# Reading a nanobody's interface with a DUF86 protein

The target is a DUF86 domain-containing protein, or possibly one domain of it: MAQLIRITPNKARAASILRMVESTLEMISMLDANRFPSHIVREYYEALRELISIRLLLDGYIVKGEGAHKHMIHYLGEKNLLPLEDRKLIDELREIRNHISYDGFFVEAAYLQRKRLPILDVVTKLKKLISV

The starting nanobody is: EVQLVESGGGLVQPGGSLRLSCAASGSISDLNNMAWYRQAPGKGRELVAGILSSGDTIYADSVKGRFTISRDNAKNTLYLQMNSLRPEDTAVYYCAFFIWRPGTGYTYDYWGQGTLVTVSS

The predicted pose of the binder on its target:
């Protein structure tokens, strides 16, 4: 079971993770979306997950255990930090990323075409949540 | 039903400018993202520029600093100002609207018929 664990707020770790998120987003922008839609979707999910973890670190928490990613998304709802529709998109991407990683699932370019701007909306919202 | 009509394409010399317009008709809900895509011969469609629901703009790296996306909400019209055009910008340009319906989680996409931009000496 996933567990929310109290820690001392860790700004240095949060800053380190943010640098990695920005690097990931830069890499995504350089990828050919017609050739690598599965990689792009997976990396968008990882960026979103890391942004949520930054917010948790700043609030003095980490999440450990099975289902940690789903619990992190739930945390955003419990704190009224992100609307339900945005949380549903993150959860959809979590499931797709699991299928990519464990089932060899291939995301079609048409999916990315439909979801890219909604995904970037959520990235922007999460970035605003972690700025002062 | 949403219908999108692009205009403003044409033949232009390298270094030149064009302004594309996309007029939307019909009723559109509040949860719209808007974008310009392009498709060069033999290639897939690629994102050129977008406006997020927040109003923030995004650009492909290849067009940053040269292209500007904007909208006129009163006219329900999306624009793409293209400056310093290069031969590699030659493509059919499409506007697209993306609507997320609350409660369904589904994204609807609407596309225009495209307008040809040719950059050639």
């Amino acid at each position: 079971m996933a567990q929310l664990i109290r820690i001392t707020p860790n700004k240095a770790r949060a800053a380190s993770i943010l640098r990695m998120v920005e690097s990931t987003l830069e890499m995504i922008s350089m990828l050919d979306a017609n050739r690598f839609p599965s990689h792009i979707v997976r990396e968008y999910y990882e960026a979103l997950r890391e942004l949520i973890s930054i917010r948790l670190l700043l609030d003095g928490y980490i999440v450990k255990g099975e289902g940690a990613h789903k619990h992190m998304i739930h945390y955003l709802g419990e704190k009224n930090l992100l609307p339900l529709e945005d949380r549903k998109l993150i959860d959809e991407l979590r499931e797709i990323r699991n299928h990519i990683s464990y089932d060899g699932f291939f995301v079609e370019a048409a999916y990315l075409q439909r979801k890219r701007l909604p995904i970037l909306d959520v990235v922007t919202k999460l970035k605003k949540l972690i700025s002062v | 039903e949403v219908q999108l009509v692009e205009s403003g394409g044409g033949l232009v010399q390298p270094g030149g400018s064009l302004r594309l317009s996309c007029a939307a008709s019909g009723s559109i809900s509040d949860l719209n993202n808007m974008a310009w895509y392009r498709q060069a011969p033999g290639k897939g469609r690629e994102l050129v520029a977008g406006i997020l629901s927040s109003g923030d703009t995004i650009y492909a790296d290849s067009v940053k600093g040269r292209f500007t996306i904007s909208r006129d909400n009163a006219k329900n019209t999306l624009y793409l100002q293209m400056n310093s055009l290069r031969p590699e910008d030659t493509a059919v340009y499409y506007c697209a609207f993306f609507i997320w319906r609350p409660g369904t989680g589904y994204t609807y996409d609407y596309w225009g018929q495209g307008t040809l931009v040719t950059v050639s000496s």

The site is mostly helical. It includes a hydrophobic patch at the target's L117, P118 and L120, along with charged target residues such as E85, R114, D121, K125 and K128. Numbering runs sequentially along each chain, without an antibody scheme. All structures and binding effects here are computed estimates that experiments would have to confirm. Each mutant is made from the best design so far and compared with it.

## Around the target's L117 and D121

What do N to I at position 33 in CDR1 and F to D at position 98 in CDR3 do to binding? They are predicted to impair it severely. The binder's N33 and F98 both rest on target L117, and N33 also hydrogen-bonds to target D121. The mutant has no reliable pose. Placing a charge against leucine is a plausible cause, but the two mutations cannot be separated.

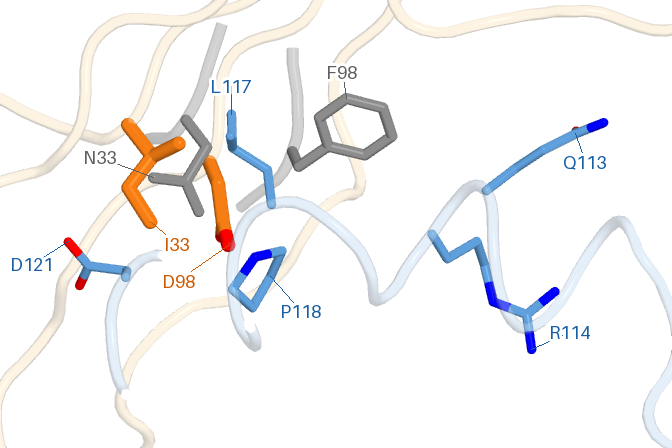
N to I at position 33 and F to D at position 98 near target L117 and D121, with old side chains gray, new ones orange and target residues blue. Dashes in these pictures mark polar contacts in a single prediction; the text follows the consensus of the predictions, so the two can differ.

If I introduce L to W at position 52 in CDR2, does binding go down? Yes, the prediction drops sharply. The binder's L52 fits against target L117, D121 and T124. With tryptophan, no convincing complex emerges, suggesting too little room for its rings.

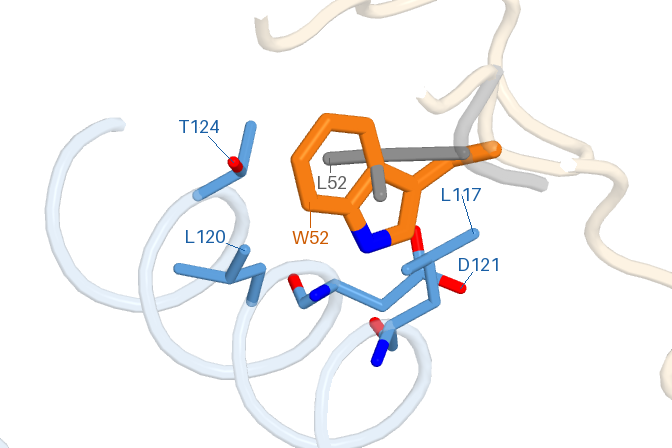
L to W at position 52, laid onto the earlier design's pose, beside target L117, D121 and T124.

Is the binder improved by N to S at position 33 with W to R at position 100 in CDR3? It appears so in the model, and this becomes the best design so far. Serine gives up the hydrogen bond to target D121 and only grazes L117, while framework L47 gains contact with target R116. Arginine lies against target E85, as tryptophan did. Its positive charge may suit that glutamate, although target K125 is also close. Neither mutation can take the credit alone.

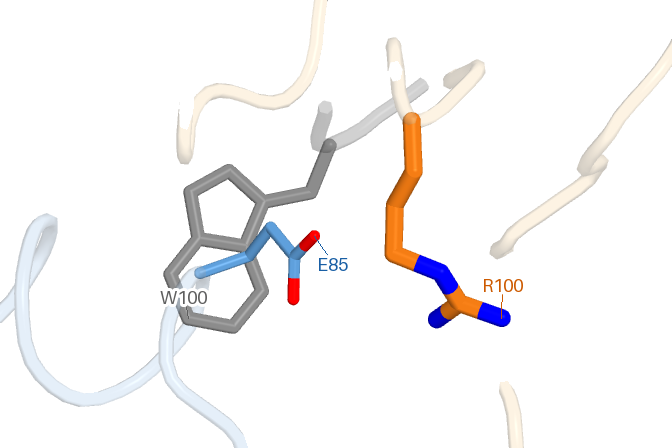
W to R at position 100 beside target E85, with the old binder laid onto the new pose.

Would N to Y at position 32 in CDR1 be worth keeping? Not especially; predicted binding barely changes. In the current design, N32 hydrogen-bonds to target D121. Tyrosine instead bonds to target D86 and K125 and leans on P118 and D121. However, the binder's D109 loses its salt bridge to target R114, so gains and losses may cancel.

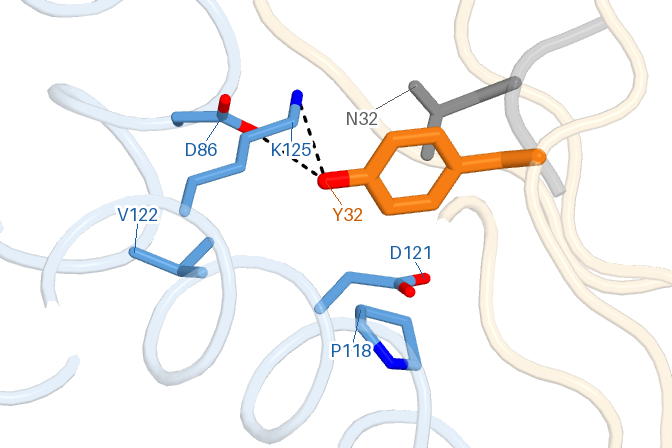
N to Y at position 32 among target D86, P118, D121 and K125.

## CDR2 and CDR3 along the target's helix

How about S to L at position 54 in CDR2? It improves predicted binding and joins S33 and R100 in the best design so far. Serine scarcely reaches target D121 and K128, whereas leucine settles against K125 and K128. Lysine has a long hydrocarbon stem beneath its charged tip, which probably gives leucine a suitable surface.

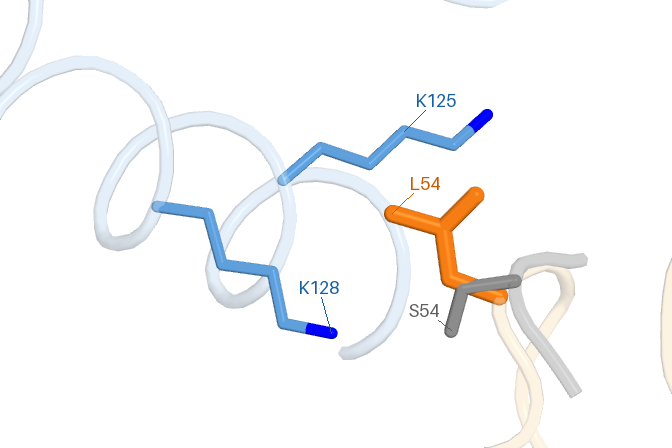
S to L at position 54 beside target K125 and K128.

If I introduce F to K at position 98, does binding go down? Yes, steeply, according to the model. The binder's F98 covers target L117 and P118, and the lysine mutant finds no dependable pose. This nonpolar patch likely offers little to compensate for burying a charge.

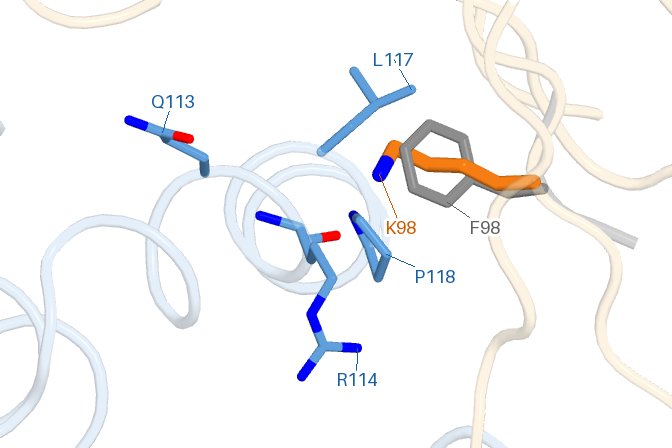
F to K at position 98, laid onto the earlier design's pose, near target L117 and P118.

Is the binder improved by F to R at position 98 with D to E at position 109 in CDR3? It appears not; computed binding is far worse. Arginine keeps contact with target P118 but leaves L117. Glutamate, though still negative, fails to reproduce aspartate's salt bridge with target R114. Framework Y37 also loses its hydrogen bond to the backbone of target Q113. Either mutation could be responsible.

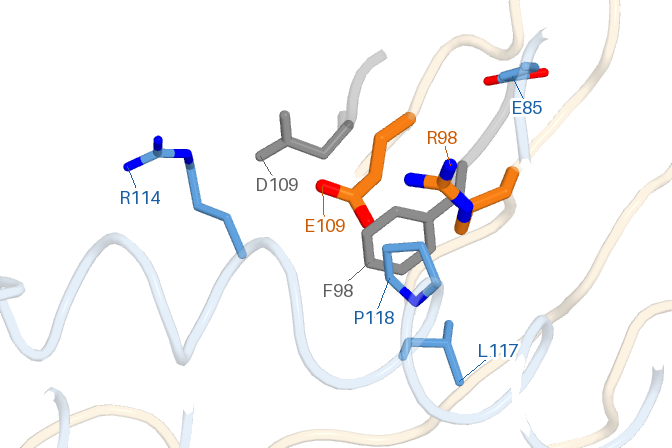
F to R at position 98 and D to E at position 109 near target R114, L117 and P118.

Would D to Y at position 109 be worth adopting? No, predicted binding declines greatly. Tyrosine lies along target R114 and hydrogen-bonds to its backbone, but the salt bridge is gone. The binder's A35 and L47 also slip off target L117, and N32 loses its bond to target D121. The new contacts seem a poor trade for the charge pair.

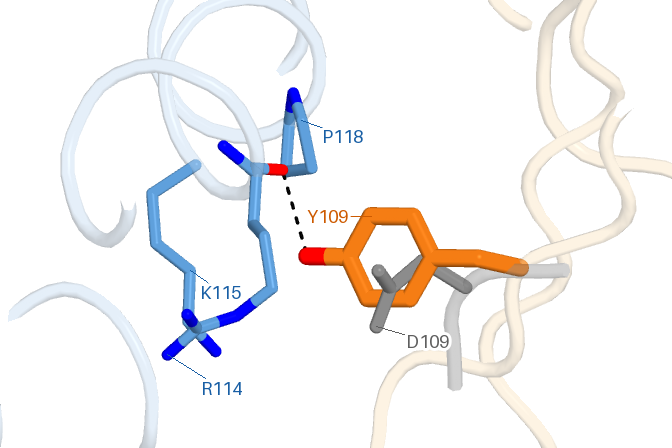
D to Y at position 109 beside target R114.

What comes of L to S at position 54 with Y to S at position 106 in CDR3? There is little predicted effect, and neither is kept. S54 gives up leucine's packing on the target lysines, and S106 loses tyrosine's faint contact with target E85. Meanwhile, the binder's S33 gains a hydrogen bond to target D121 as N32 loses one. Such rearrangements may compensate, so leucine's advantage may depend on its surroundings.

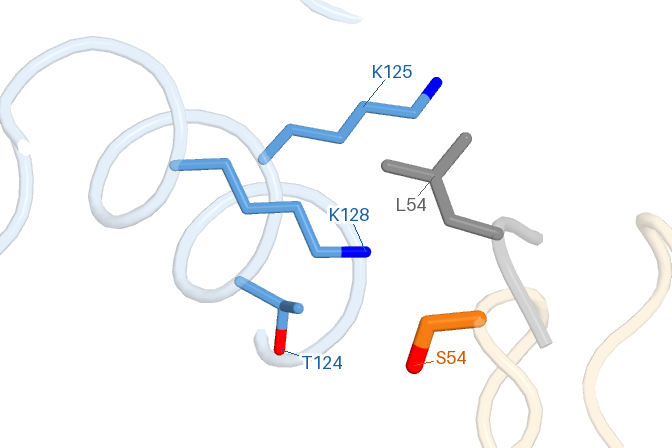
L to S at position 54 near target T124, K125 and K128.

If I introduce L to F at position 52, does binding go down? Yes, it is expected to fall a long way. Leucine's fit against target L117, D121 and T124 gives way to an unresolved pose. Phenylalanine is hydrophobic too, so size or shape is the likelier problem.

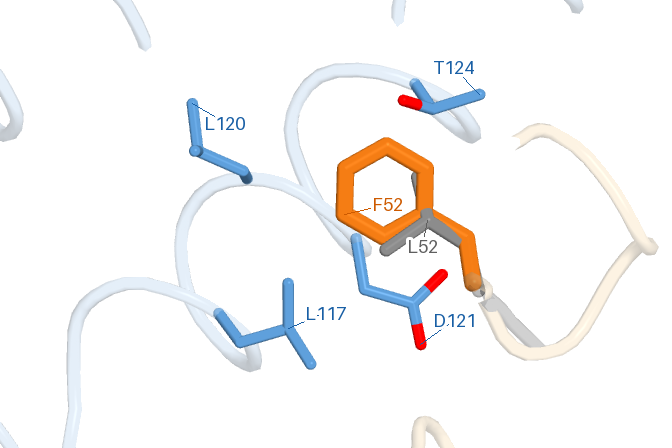
L to F at position 52 near target L117, D121 and T124.

## CDR3 beside the target's R114 and E85

Is the binder improved by D to W at position 109? Apparently not; modelled binding worsens drastically. Tryptophan cannot form aspartate's salt bridge with target R114, and no trustworthy pose is found. The missing charge and the added bulk may both matter.

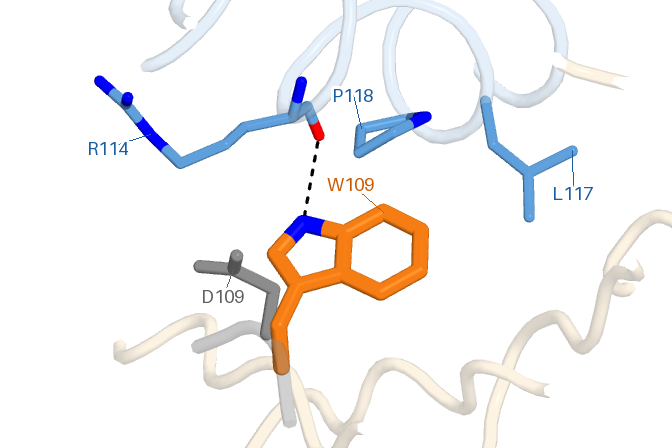
D to W at position 109 near target R114, L117 and P118.

Would Y to N at position 106 be worth keeping? Not particularly; the prediction hardly moves. Tyrosine only brushes target E85, and asparagine makes no lasting contact. Although the binder's L52 shifts toward target L120, position 106 itself seems to contribute little.

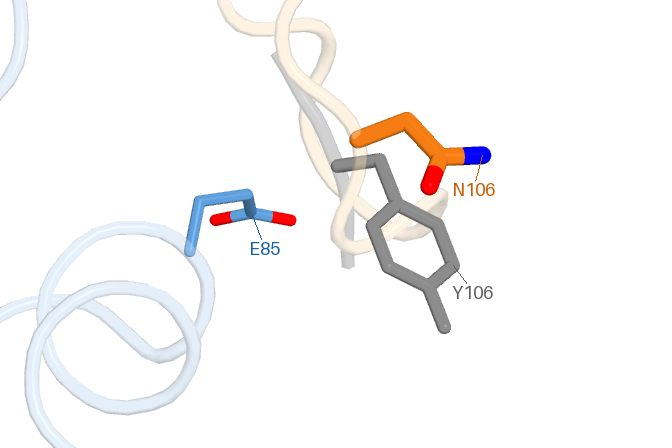
Y to N at position 106 near target E85.

And D to T at position 109? It impairs predicted binding, though less than tyrosine or tryptophan does. Threonine is close to aspartate in size but neutral, and the salt bridge with target R114 dwindles to a glancing touch. This points to the charge itself as valuable.

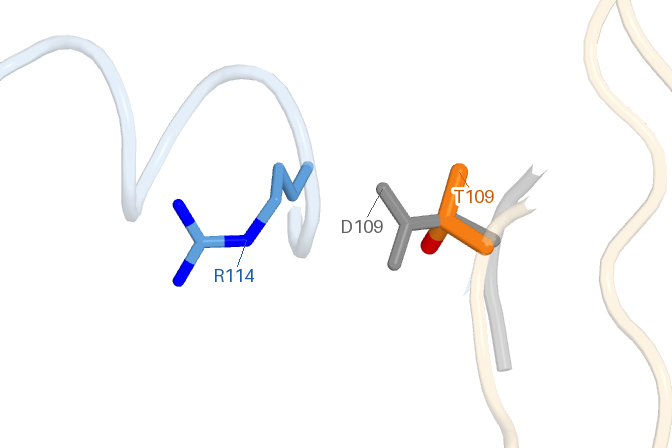
D to T at position 109 beside target R114.

If I introduce G to K at position 105 in CDR3, does binding go down? Yes, the model shows a large drop. Glycine lightly touches target L84, E85 and K88, and lysine still skims L84 and E85. These contacts do not explain the loss; perhaps the loop needs glycine's backbone freedom.

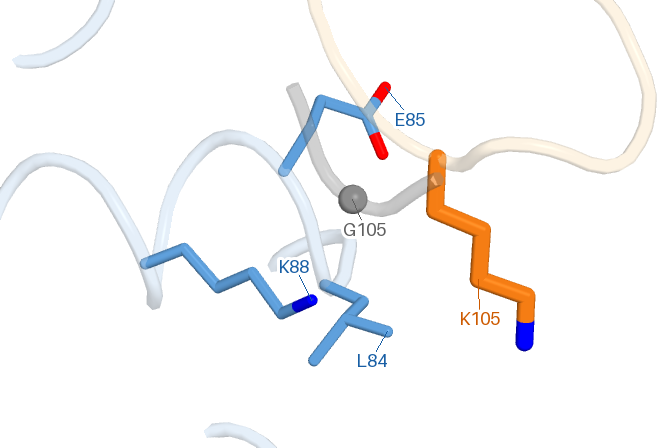
G to K at position 105 near target L84, E85 and K88.

## Across the binder's loops

Is the binder improved by L to F at position 52 with T to I at position 107 in CDR3? It seems not; predicted binding worsens. Here phenylalanine keeps leucine's target contacts and adds L120, while isoleucine sits more fully against target E85 than threonine did. But the binder's I58 loses its hold on target L117 and L120, possibly displaced by the ring. The loss is milder than with F52 alone, so I107 may help in this setting.

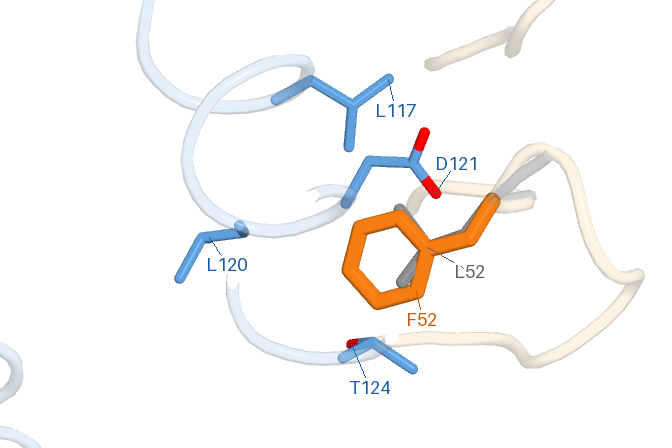
L to F at position 52 against target L117, L120, D121 and T124.

Would S to D at position 33 be worth adopting? No, binding is predicted to decline. Aspartate touches target L117 more than serine does, but brings its negative charge up against target D121. The binder's R100 gains a salt bridge to D121, while N32 and S53 lose hydrogen bonds to target D121 and K125, respectively. Repulsion may be unsettling this polar network.

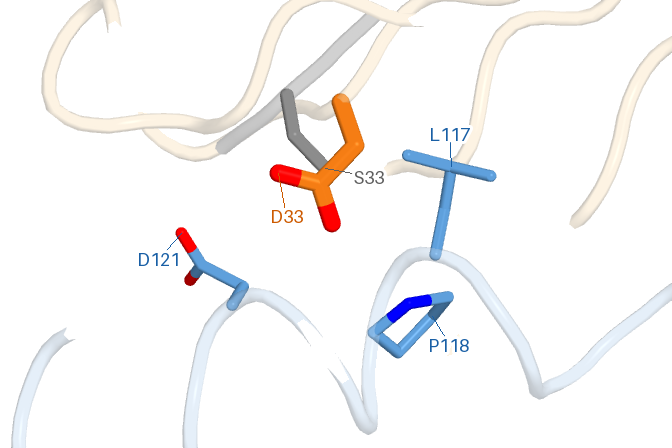
S to D at position 33 near target L117 and D121.

What about L to Q at position 54 with D to Y at position 109? Together they badly impair predicted binding. Glutamine stays against target K125 and trades packing on K128 for a hydrogen bond. Tyrosine again replaces the salt bridge to target R114 with packing and a backbone bond. Since Y109 alone causes a large loss, this says little about glutamine.

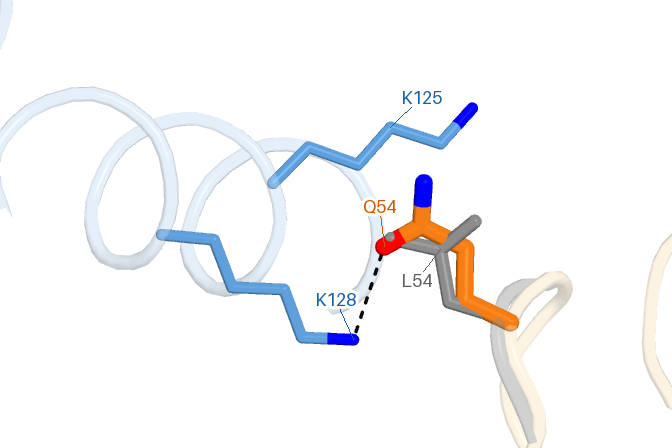
L to Q at position 54 beside target K125 and K128.

## What this target wants

The best design overall carries N to S at position 33, S to L at position 54 and W to R at position 100, and is predicted to bind far better than the start: EVQLVESGGGLVQPGGSLRLSCAASGSISDLNSMAWYRQAPGKGRELVAGILSLGDTIYADSVKGRFTISRDNAKNTLYLQMNSLRPEDTAVYYCAFFIRRPGTGYTYDYWGQGTLVTVSS

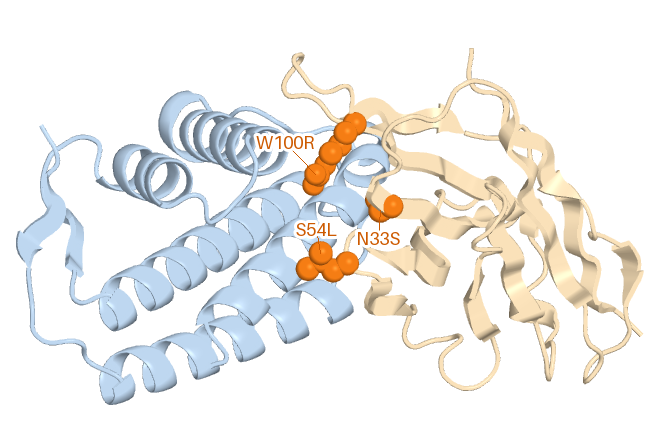
The final complex, with the target pale blue, the binder pale orange and side chains that differ from the start as orange spheres.

The predictions favor a hydrophobic cover over target L117, P118 and L120, supplied by the binder's A35, L47, L52, I58 and F98. Position 52 does best with leucine rather than an aromatic ring, and every mutant with a charge at 98 fares much worse than those with phenylalanine.

Around that patch, the predictions favor matched polar partners. The binder's D109 pairs with target R114, and no replacement tried equals it. The binder's D56 pairs with target K128, N32 and S53 hydrogen-bond to target D121, and Y37 bonds to the backbone of target Q113.

At the edges, the models prefer leucine at binder position 54 against the target's lysine stems, and serine at 33 together with arginine at 100. Positions 32 and 106 look more tolerant. They argue against lysine in place of the binder's G105, and against a negative charge at 33, next to the target's D121.